# Antibody Fv mutants against an acyl-CoA thioester hydrolase

The target was an acyl-CoA thioester hydrolase from Pseudomonadota.

Target sequence: MKPSADSRSDYFWFTQMSTKFQDNDIYGHLNNNIHSQFIDNAVNLFLHQEGGLNMADDPIIGLIVNSGCDYFKELGWPEHQNIDVGVRVNKIGRSSVQYAAALFAPGDDEAAAQGHFTHVWIDRESRAAVEIPPALRSAMESVLRKTE

Starting Fv: VH: EVQLLESGGGLVQPGGSLRLSCAASGFTFDRNLASWVRQAPGKGLEWVSSITAIEDITYYADSVKGRFTISRDNSKNTLYLQMNSLRAEDTAVYYCARNLYGGSGGDQAMHVWGQGTTVTVSS VL: QAVLTQPASLSASPGASASLTCTLRSGINVGSYYIYWYQQKPGSPPQYLLRYYSDSNKQQGSGVPSRFSGSKDASANAGILLISGLQSEDEADYYCMILYSNTYVFGGGTKLTVL

Computed backbone of the complex, before any changes:
């Protein structure tokens, strides 16, 4: 089945990100790796701002174990100098969490691109899976999509 | 209007037990981290315990682990703190508090605090 | 070795400004932390005042007068609560808070006297 674009109402936390000339491929559109970078950056900003994550000081790290991205509409500099990135959590376990994020052109309700990835949270030194700490878990729960 | 009201404090002997309650109005405990924070007489604020909204995951300060249990009853919109094996150093005003999350972004500020309930542990 | 250190007391005159500091332990960079501030008057629960990360990333608590503002002093590794135009009602205890290792950590508090 072909996925359809999500709408803004499918996401519960938003940030704005800027594009640059060097983000374009030779056809004037964002390189595919840029979409993934924006998604990763938005999720990590969410975890830092709302979850209190500090990678320099915290004894835990999120290890990406899978990811995917769907593209529906082209974005590019200079037509889309600013984009909106929406974030949600699809599911959350003891040590794992699947995030979803979507890129929106300003004024558009449908996603231009959307992706997901899964963290497994581990102790930085032992590399063993750890329970998600309370502030991080609280932030993740605040943007958790409702289950059917 | 969002309000929190603690109850259940009192005088108790060392080794005794007490259960604190925190009733919420104007919101529900079903979407936000809820916490207990205490303040010993003449001292500062100390985080005690938190419970998550969805999976009821509980967290405790080292000073209370194994003695205190946080819980929530969503049908009564009430947060609880069961305190066992009480010690003199547990004497404090106990506040319940919670974050206020909006859909467009939350934060970790404890926006809503109750009035506090006093626990005195002495013989 | 405390994560957050605040002076125990501070005095200032009505109409003046007070600058309350919240110093992070050596090895913890204030630039990477959201600094939360609470006011507590005698006999009352704490009240949230504001948070500060940067001038473009800050939040004023609901109903908190604009004479309360946050900042950071990178050279002192400290968060700052500035209260300008001091009024007698500003006499209170002030606490800073950060999320450190994903737990809530409060400073010891500063008693502000307006005299």
């Amino acid at each position: 089945m072909k996925p359809s674009a999500d709408s803004r109402s499918d996401y519960f936390w938003f940030t704005q990100m800027s594009t640059k000339f060097q983000d374009n491929d030779i056809y004037g559109h964002l390189n595919n790796n840029i979409h993934s970078q924006f998604i990763d950056n938005a999720v990590n900003l969410f975890l830092h701002q709302e979850g209190g994550l500090n990678m320099a000081d915290d004894p835990i790290i999120g290890l990406i174990v899978n990811s995917g991205c769907d593209y529906f509409k082209e974005l590019g500099w200079p037509e889309h100098q600013n984009i909106d990135v929406g974030v949600r959590v699809n599911k959350i376990g003891r040590s794992s969490v699947q995030y979803a994020a979507a890129l929106f052109a300003p004024g558009d309700d449908e996603a231009a691109a959307q992706g997901h990835f899964t963290h497994v949270w581990i102790d930085r030194e032992s590399r063993a899976a750890v329970e998600i700490p309370p502030a991080l878990r609280s932030a993740m729960e605040s943007v958790l999509r409702k289950t059917e | 209007e969002v309000q929190l009201l603690e109850s259940g404090g009192g005088l108790v002997q060392p080794g005794g037990s007490l259960r604190l309650s925190c009733a919420a109005s104007g919101f529900t405990f079903d979407r936000n981290l809820a916490s207990w924070v205490r303040q010993a007489p003449g001292k500062g604020l100390e985080w005690v315990s938190s419970i998550t909204a969805i999976e009821d995951i509980t967290y405790y300060a080292d000073s209370v682990k194994g003695r205190f249990t946080i819980s929530r009853d969503n049908s009564k919109n009430t947060l609880y703190l069961q305190m066992n094996s009480l010690r003199a150093e547990d004497t404090a005003v106990y506040y319940c508090a919670r974050n206020l999350y909006g859909g467009s972004g939350g934060d970790q500020a404890m926006h809503v605090w109750g009035q506090g309930t006093t626990v005195t542990v002495s013989s | 070795q405390a994560v957050l250190t605040q002076p125990a007391s501070l005095s200032a005159s009505p109409g003046a400004s007070a600058s309350l500091t919240c110093t992070l332990r050596s090895g913890i960079n204030v630039g990477s932390y959201y600094i939360y501030w609470y006011q507590q008057k005698p006999g009352s629960p704490p009240q949230y005042l504001l948070r500060y990360y940067s001038d473009s990333n800050k939040q004023q608590g609901s109903g908190v007068p604009s004479r309360f503002s946050g900042s950071k002093d990178a050279s002192a590794n400290a968060g700052i609560l500035l209260i300008s135009g001091l009024q007698s009602e500003d006499e209170a205890d002030y606490y800073c808070m950060i999320l450190y290792s994903n737990t809530y950590v409060f400073g010891g508090g500063t008693k502000l006297t307006v005299l």

The site comprised two main stretches of helix and loop, His48 to Pro59 and Glu131 to Leu144, together with loop residues Gly93 and Arg94. Antibody residues are labelled heavy or light, unlabelled residues belong to the target, and numbering is sequential along each chain. All structures and binding outcomes were computed, and none came from measurement. Each mutant was compared with the reference, the best design up to that point, beginning with the starting Fv.

(1) With serine in place of heavy Thr52 and serine in place of light Asn102, the first mutant was predicted to bind far better. Heavy residue 52 lay against Arg137 before and after. Light Asn102 had only rested on Pro133, whereas the serine also reached Leu136, hydrogen-bonded to the Gly51 backbone and formed a main-chain bond with Ala135. The smaller side chain may have let its loop settle closer, although neither mutation was tested alone. Both were carried forward.

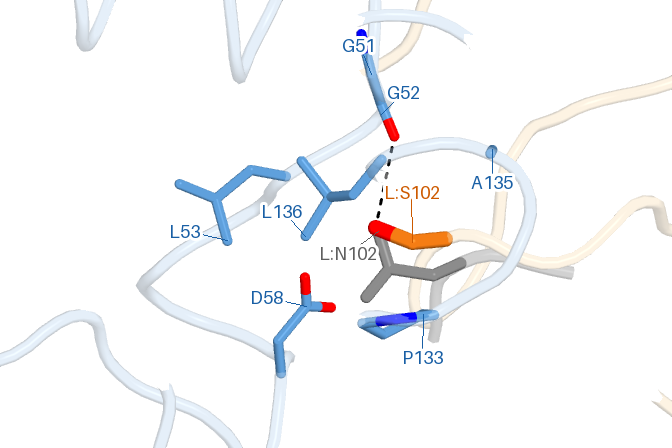
Serine (orange) in place of light Asn102 (gray), with target residues including Gly51, Pro133, Ala135 and Leu136 in blue. Only one of the repeated predictions is pictured each time, with dashes for its possible hydrogen bonds; only those that persist from model to model count as bonds in the text.

(2) Threonine in place of heavy Asp107, with glutamine in place of light Tyr34, ranked higher. Heavy residue 107 only grazed Glu50 in either form. Light Tyr34 had packed against His48 and Gln49 and hydrogen-bonded to the latter, while glutamine hardly reached Gln49. Removing a negative charge near Glu50 may have outweighed that loss, and heavy Gln108 regained a bond to the Glu50 backbone. This mutant became the reference.

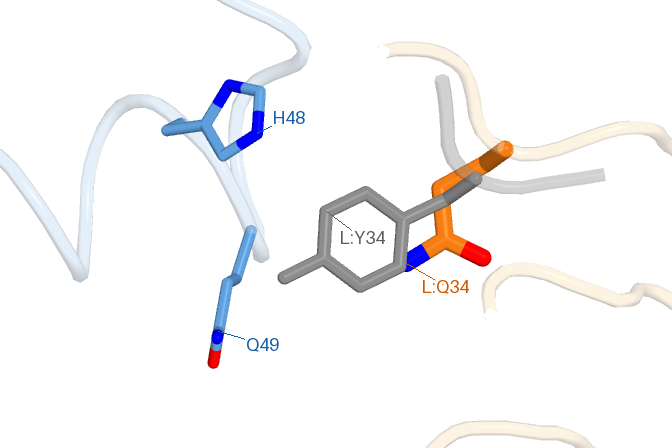
Glutamine in place of light Tyr34, beside target His48 and Gln49.

(3) Tyrosine in place of heavy Ile57 and tyrosine in place of light Gln34 gave better predicted binding. The isoleucine had touched only Arg137, but heavy Tyr57 spanned Arg94, Glu131 and Arg137 and hydrogen-bonded to the Arg94 backbone. An aromatic ring offers a broad surface for such long side chains to lie against. The restored light Tyr34 recovered its contacts with His48 and Gln49, so either tyrosine could have contributed. Both entered the reference.

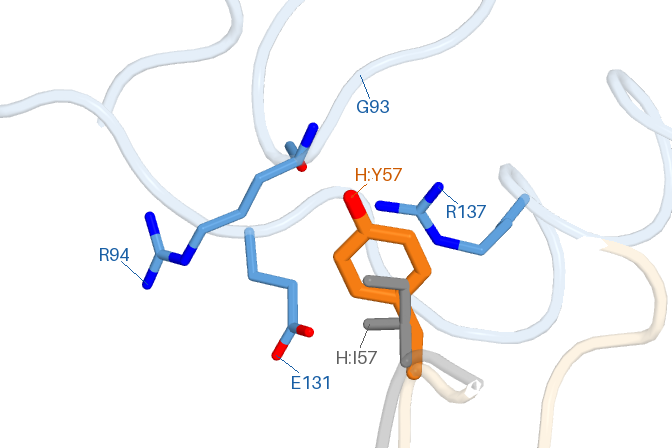
Tyrosine in place of heavy Ile57, among target Gly93, Arg94, Glu131 and Arg137.

(4) The mutant with phenylalanine in place of heavy Tyr59 and histidine in place of light Arg51 ranked lower and was set aside. Phenylalanine still covered Glu131, Pro133 and Pro134 but, lacking the hydroxyl, lost hydrogen bonds to Arg137 and the Ile132 backbone. Histidine gave up the framework arginine's salt bridge to Glu50. Either polar loss could explain the decline.

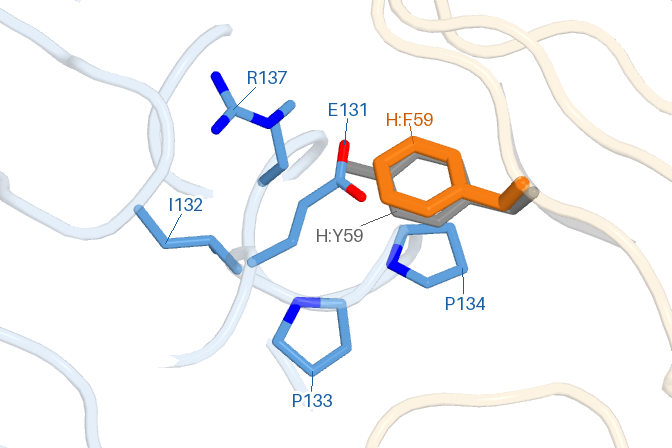
Phenylalanine in place of heavy Tyr59, with target Glu131 to Pro134 and Arg137.

(5) Aspartate in place of heavy Tyr57, paired with glutamate in place of light Asn57, was predicted to bind far worse. The aspartate formed a salt bridge with Arg137 but lost Arg94 and brought its charge close to Glu131. Light residue 57 kept its hydrogen bond to Gln49. Lost packing and repulsion probably cost more than the salt bridge returned, and the reference stood.

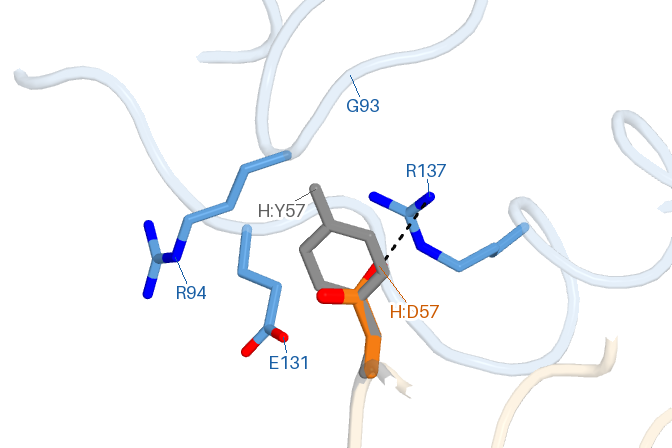
Aspartate in place of heavy Tyr57, near target Arg94, Glu131 and Arg137.

(6) Lysine in place of heavy Ala53 and leucine in place of heavy Gly106 lowered the ranking, and neither was kept. The alanine's backbone hydrogen bond to Glu141 gave way to simple packing, with no salt bridge from the lysine. Leucine, like glycine, merely brushed Glu50, and neighbouring heavy Thr107 stopped packing there. The added bulk apparently disturbed existing contacts for little return.

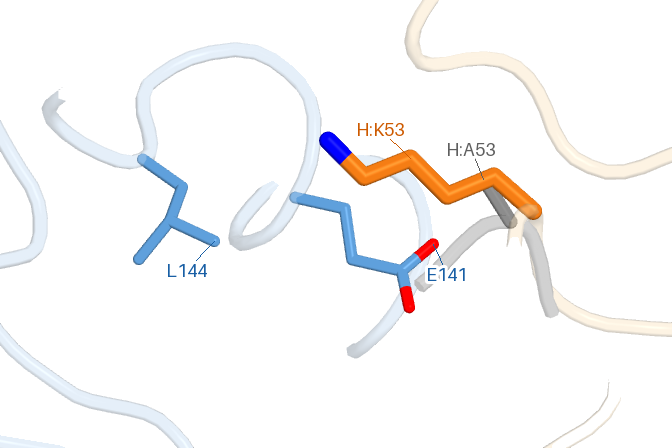
Lysine in place of heavy Ala53, beside target Glu141 and Leu144.

(7) With isoleucine in place of heavy Tyr57 and aspartate in place of light Leu99, the Fv ranked far lower and was dropped. It could not be placed reliably on the target, so its contacts were unknown. Isoleucine had been accommodated in earlier references, which cast suspicion on the aspartate. Light Leu99 had lain against Gly52 and Ala135, a surface with no positive charge to offset a carboxylate.

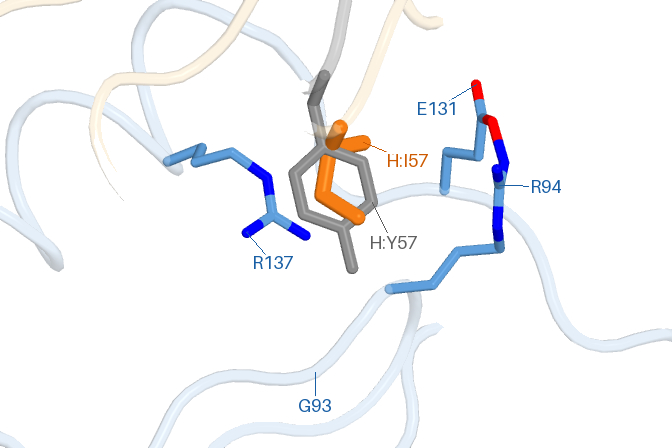
Isoleucine in place of heavy Tyr57, shown with target Arg94, Glu131 and Arg137.

(8) Asparagine in place of heavy Gln108 and threonine in place of light Ser102 left predicted binding about the same. The shorter amide preserved hydrogen bonds to Ser138 and the backbones of Glu50 and Ala135. Threonine lost the Gly51 bond but kept the packing on Pro133 and Leu136 and the main-chain bond to Ala135, suggesting that the Gly51 bond was dispensable. The reference was retained.

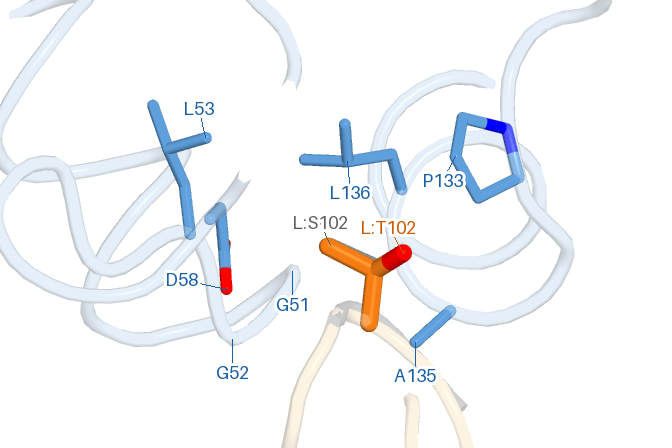
Threonine in place of light Ser102, with target Gly51, Pro133, Ala135 and Leu136.

(9) Threonine in place of light Tyr36, combined with tryptophan in place of light Ser102, was predicted to bind far worse. Light residue 36 lost only a marginal contact with Gln49. Tryptophan lay against Pro59, Ile60 and Pro133, without the serine's bonds to Gly51 and Ala135, and heavy Asn99 lost its bond to Ser138. The indole was probably too large for this spot, although the tyrosine may also have had a structural role. Neither mutation was adopted.

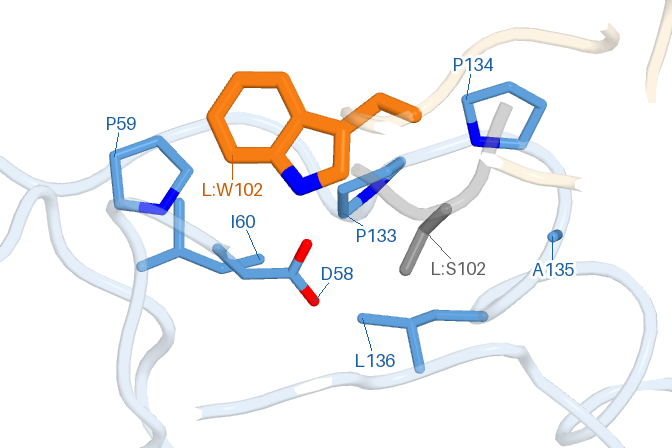
Tryptophan in place of light Ser102, with target Pro59, Ile60, Pro133 and Ala135.

(10) A mutant carrying methionine in place of light Ser32 and phenylalanine in place of light Tyr104 ranked lower and was not kept. Methionine preserved the backbone bond to Asn54 and added packing on Ala56. Light residue 104 lost a faint contact with Ser138, and light Ile28 no longer met Asp57. These small shifts did not clearly explain the result.

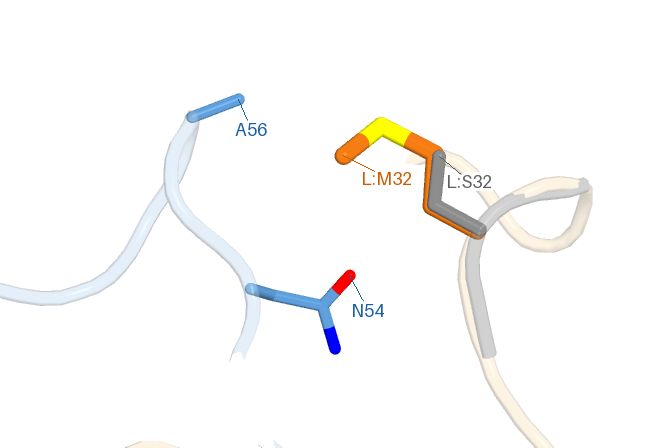
Methionine in place of light Ser32, beside target Asn54 and Ala56.

(11) Tyrosines in place of heavy Thr107 and light Ser32 worsened predicted binding. Heavy Tyr107 packed against Trp13, Phe46, Glu50 and Ser142 but lacked the threonine's backbone bond to Glu50. Light Tyr32 kept the Asn54 bond and reached Ala56, while light Ile28 again left Asp57. Broader contact appeared not to make up for these losses, so the reference was unchanged.

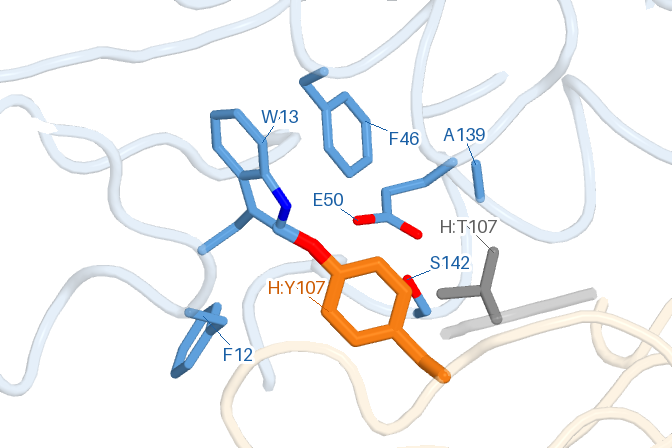
Tyrosine in place of heavy Thr107, with target Trp13, Phe46, Glu50 and Ser142.

(12) Leucine in place of heavy Tyr57, with alanine in place of light Arg51, ranked far lower and was rejected. Leucine touched the same three residues as tyrosine but made no bond to the Arg94 backbone. Alanine removed the Glu50 salt bridge, and heavy Tyr59 lost its bond to Arg137. New bonds to Arg137 from heavy Ser52 and heavy Ile54 seemingly could not compensate.

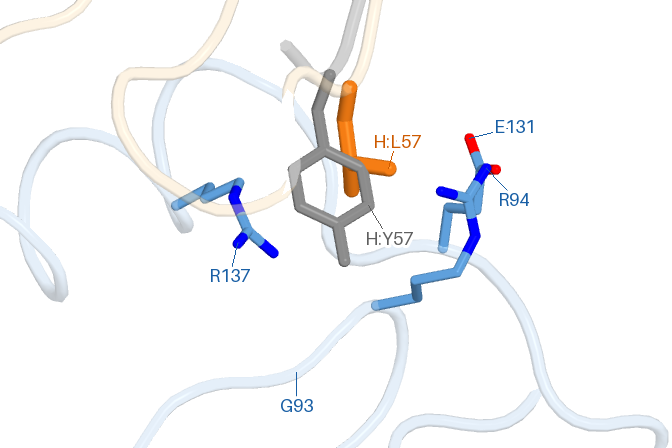
Leucine in place of heavy Tyr57, among target Arg94, Glu131 and Arg137.

(13) With arginine in place of heavy Ser52 and glutamine in place of heavy Tyr57, predicted binding was far worse, and the reference stood. No dependable arrangement of the complex emerged. Both original residues had lain against Arg137, so crowding and repulsion from a second arginine were plausible causes, as was loss of the aromatic ring.

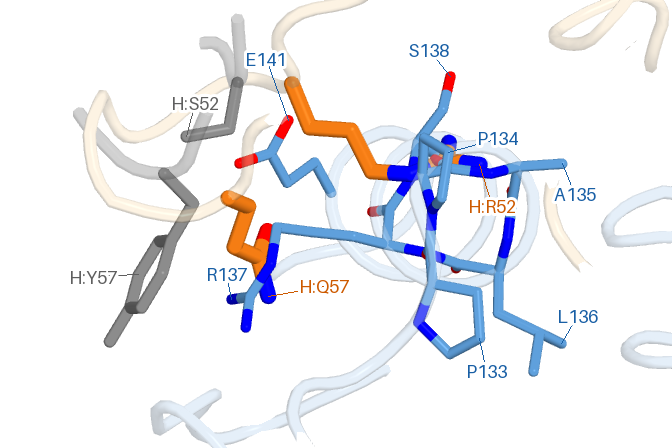
Arginine in place of heavy Ser52 and glutamine in place of heavy Tyr57, laid onto the reference pose beside target Pro133 to Ser138 and Glu141.

(14) Valine in place of heavy Ile54 and lysine in place of light Ser101 ranked about level with the reference and were not carried forward. Valine lost Leu144 but kept both the packing and the backbone bond at Glu141. Lysine rested on Pro59, which the serine had only skimmed. Both positions seemed tolerant, unless opposing effects cancelled.

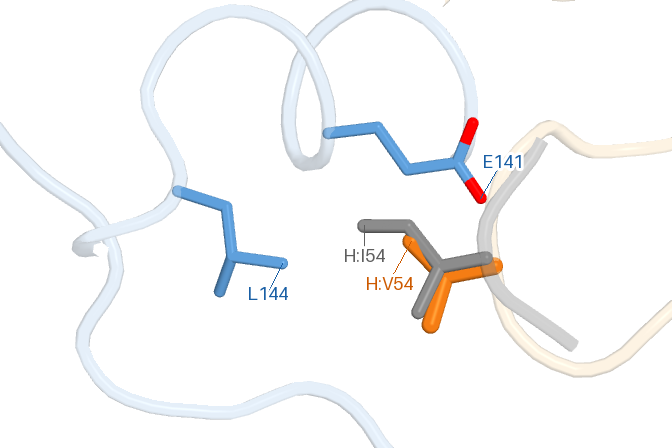
Valine in place of heavy Ile54, beside target Glu141 and Leu144.

(15) Arginine in place of heavy Tyr57, together with asparagine in place of light Ser102, was predicted to bind far worse. The arginine lost the Arg94 backbone bond and set a positive charge near Arg94 and Arg137. Asparagine touched only Pro133, as it had at the start, without bonds to Gly51 or Ala135. Both mutations probably contributed, and neither was kept.

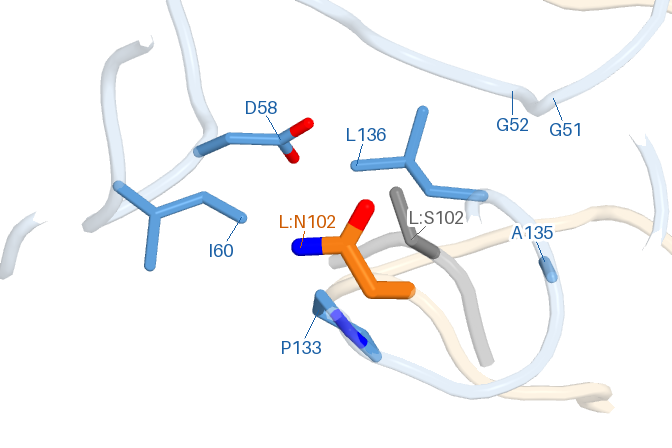
Asparagine in place of light Ser102, with target Gly51, Pro133, Ala135 and Leu136.

Mutant 3 ranked highest overall and was predicted to bind far better than the starting Fv, with a confidently modelled interface. It differed from the start by heavy Ser52, heavy Tyr57, heavy Thr107 and light Ser102.

Final Fv: VH: EVQLLESGGGLVQPGGSLRLSCAASGFTFDRNLASWVRQAPGKGLEWVSSISAIEDYTYYADSVKGRFTISRDNSKNTLYLQMNSLRAEDTAVYYCARNLYGGSGGTQAMHVWGQGTTVTVSS VL: QAVLTQPASLSASPGASASLTCTLRSGINVGSYYIYWYQQKPGSPPQYLLRYYSDSNKQQGSGVPSRFSGSKDASANAGILLISGLQSEDEADYYCMILYSSTYVFGGGTKLTVL

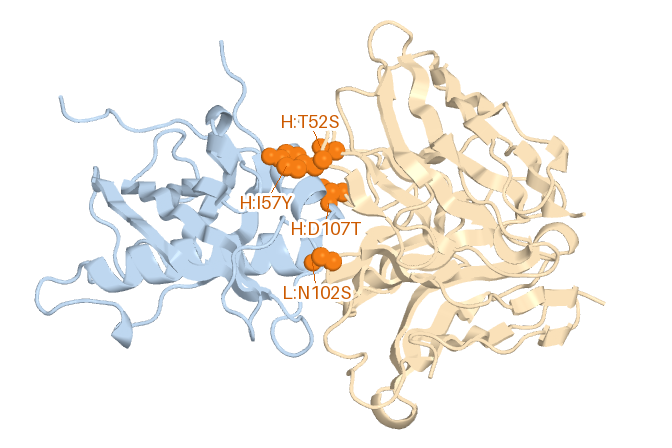
The final complex, with the target pale blue, the Fv pale orange and side chains that differ from the start as orange spheres.

Because mutations came in pairs, preferences at single positions remained inferences. Around Arg94 and Glu131 to Arg137, the predictions favored tyrosines at heavy 57 and heavy 59, each supplying both ring packing and hydrogen bonding. They favored a small serine or threonine at light 102, nonpolar leucine at light 99, a small residue at heavy 52 and an amide at heavy 108. Along His48 to Glu50, the preferred set was arginine at light 51, neutral threonine at heavy 107 and, less certainly, tyrosine at light 34. The backbones of heavy 53 and heavy 54 held Glu141.

Lower-ranked mutants pointed to what to avoid: charged, aliphatic or amide replacements for heavy Tyr57, loss of the Glu50 salt bridge, an acid at light 99, arginine at heavy 52, and asparagine or tryptophan at light 102. Extra bulk at light 32 or at heavy 53, 106 or 107 also accompanied worse predicted binding, even where it added contacts.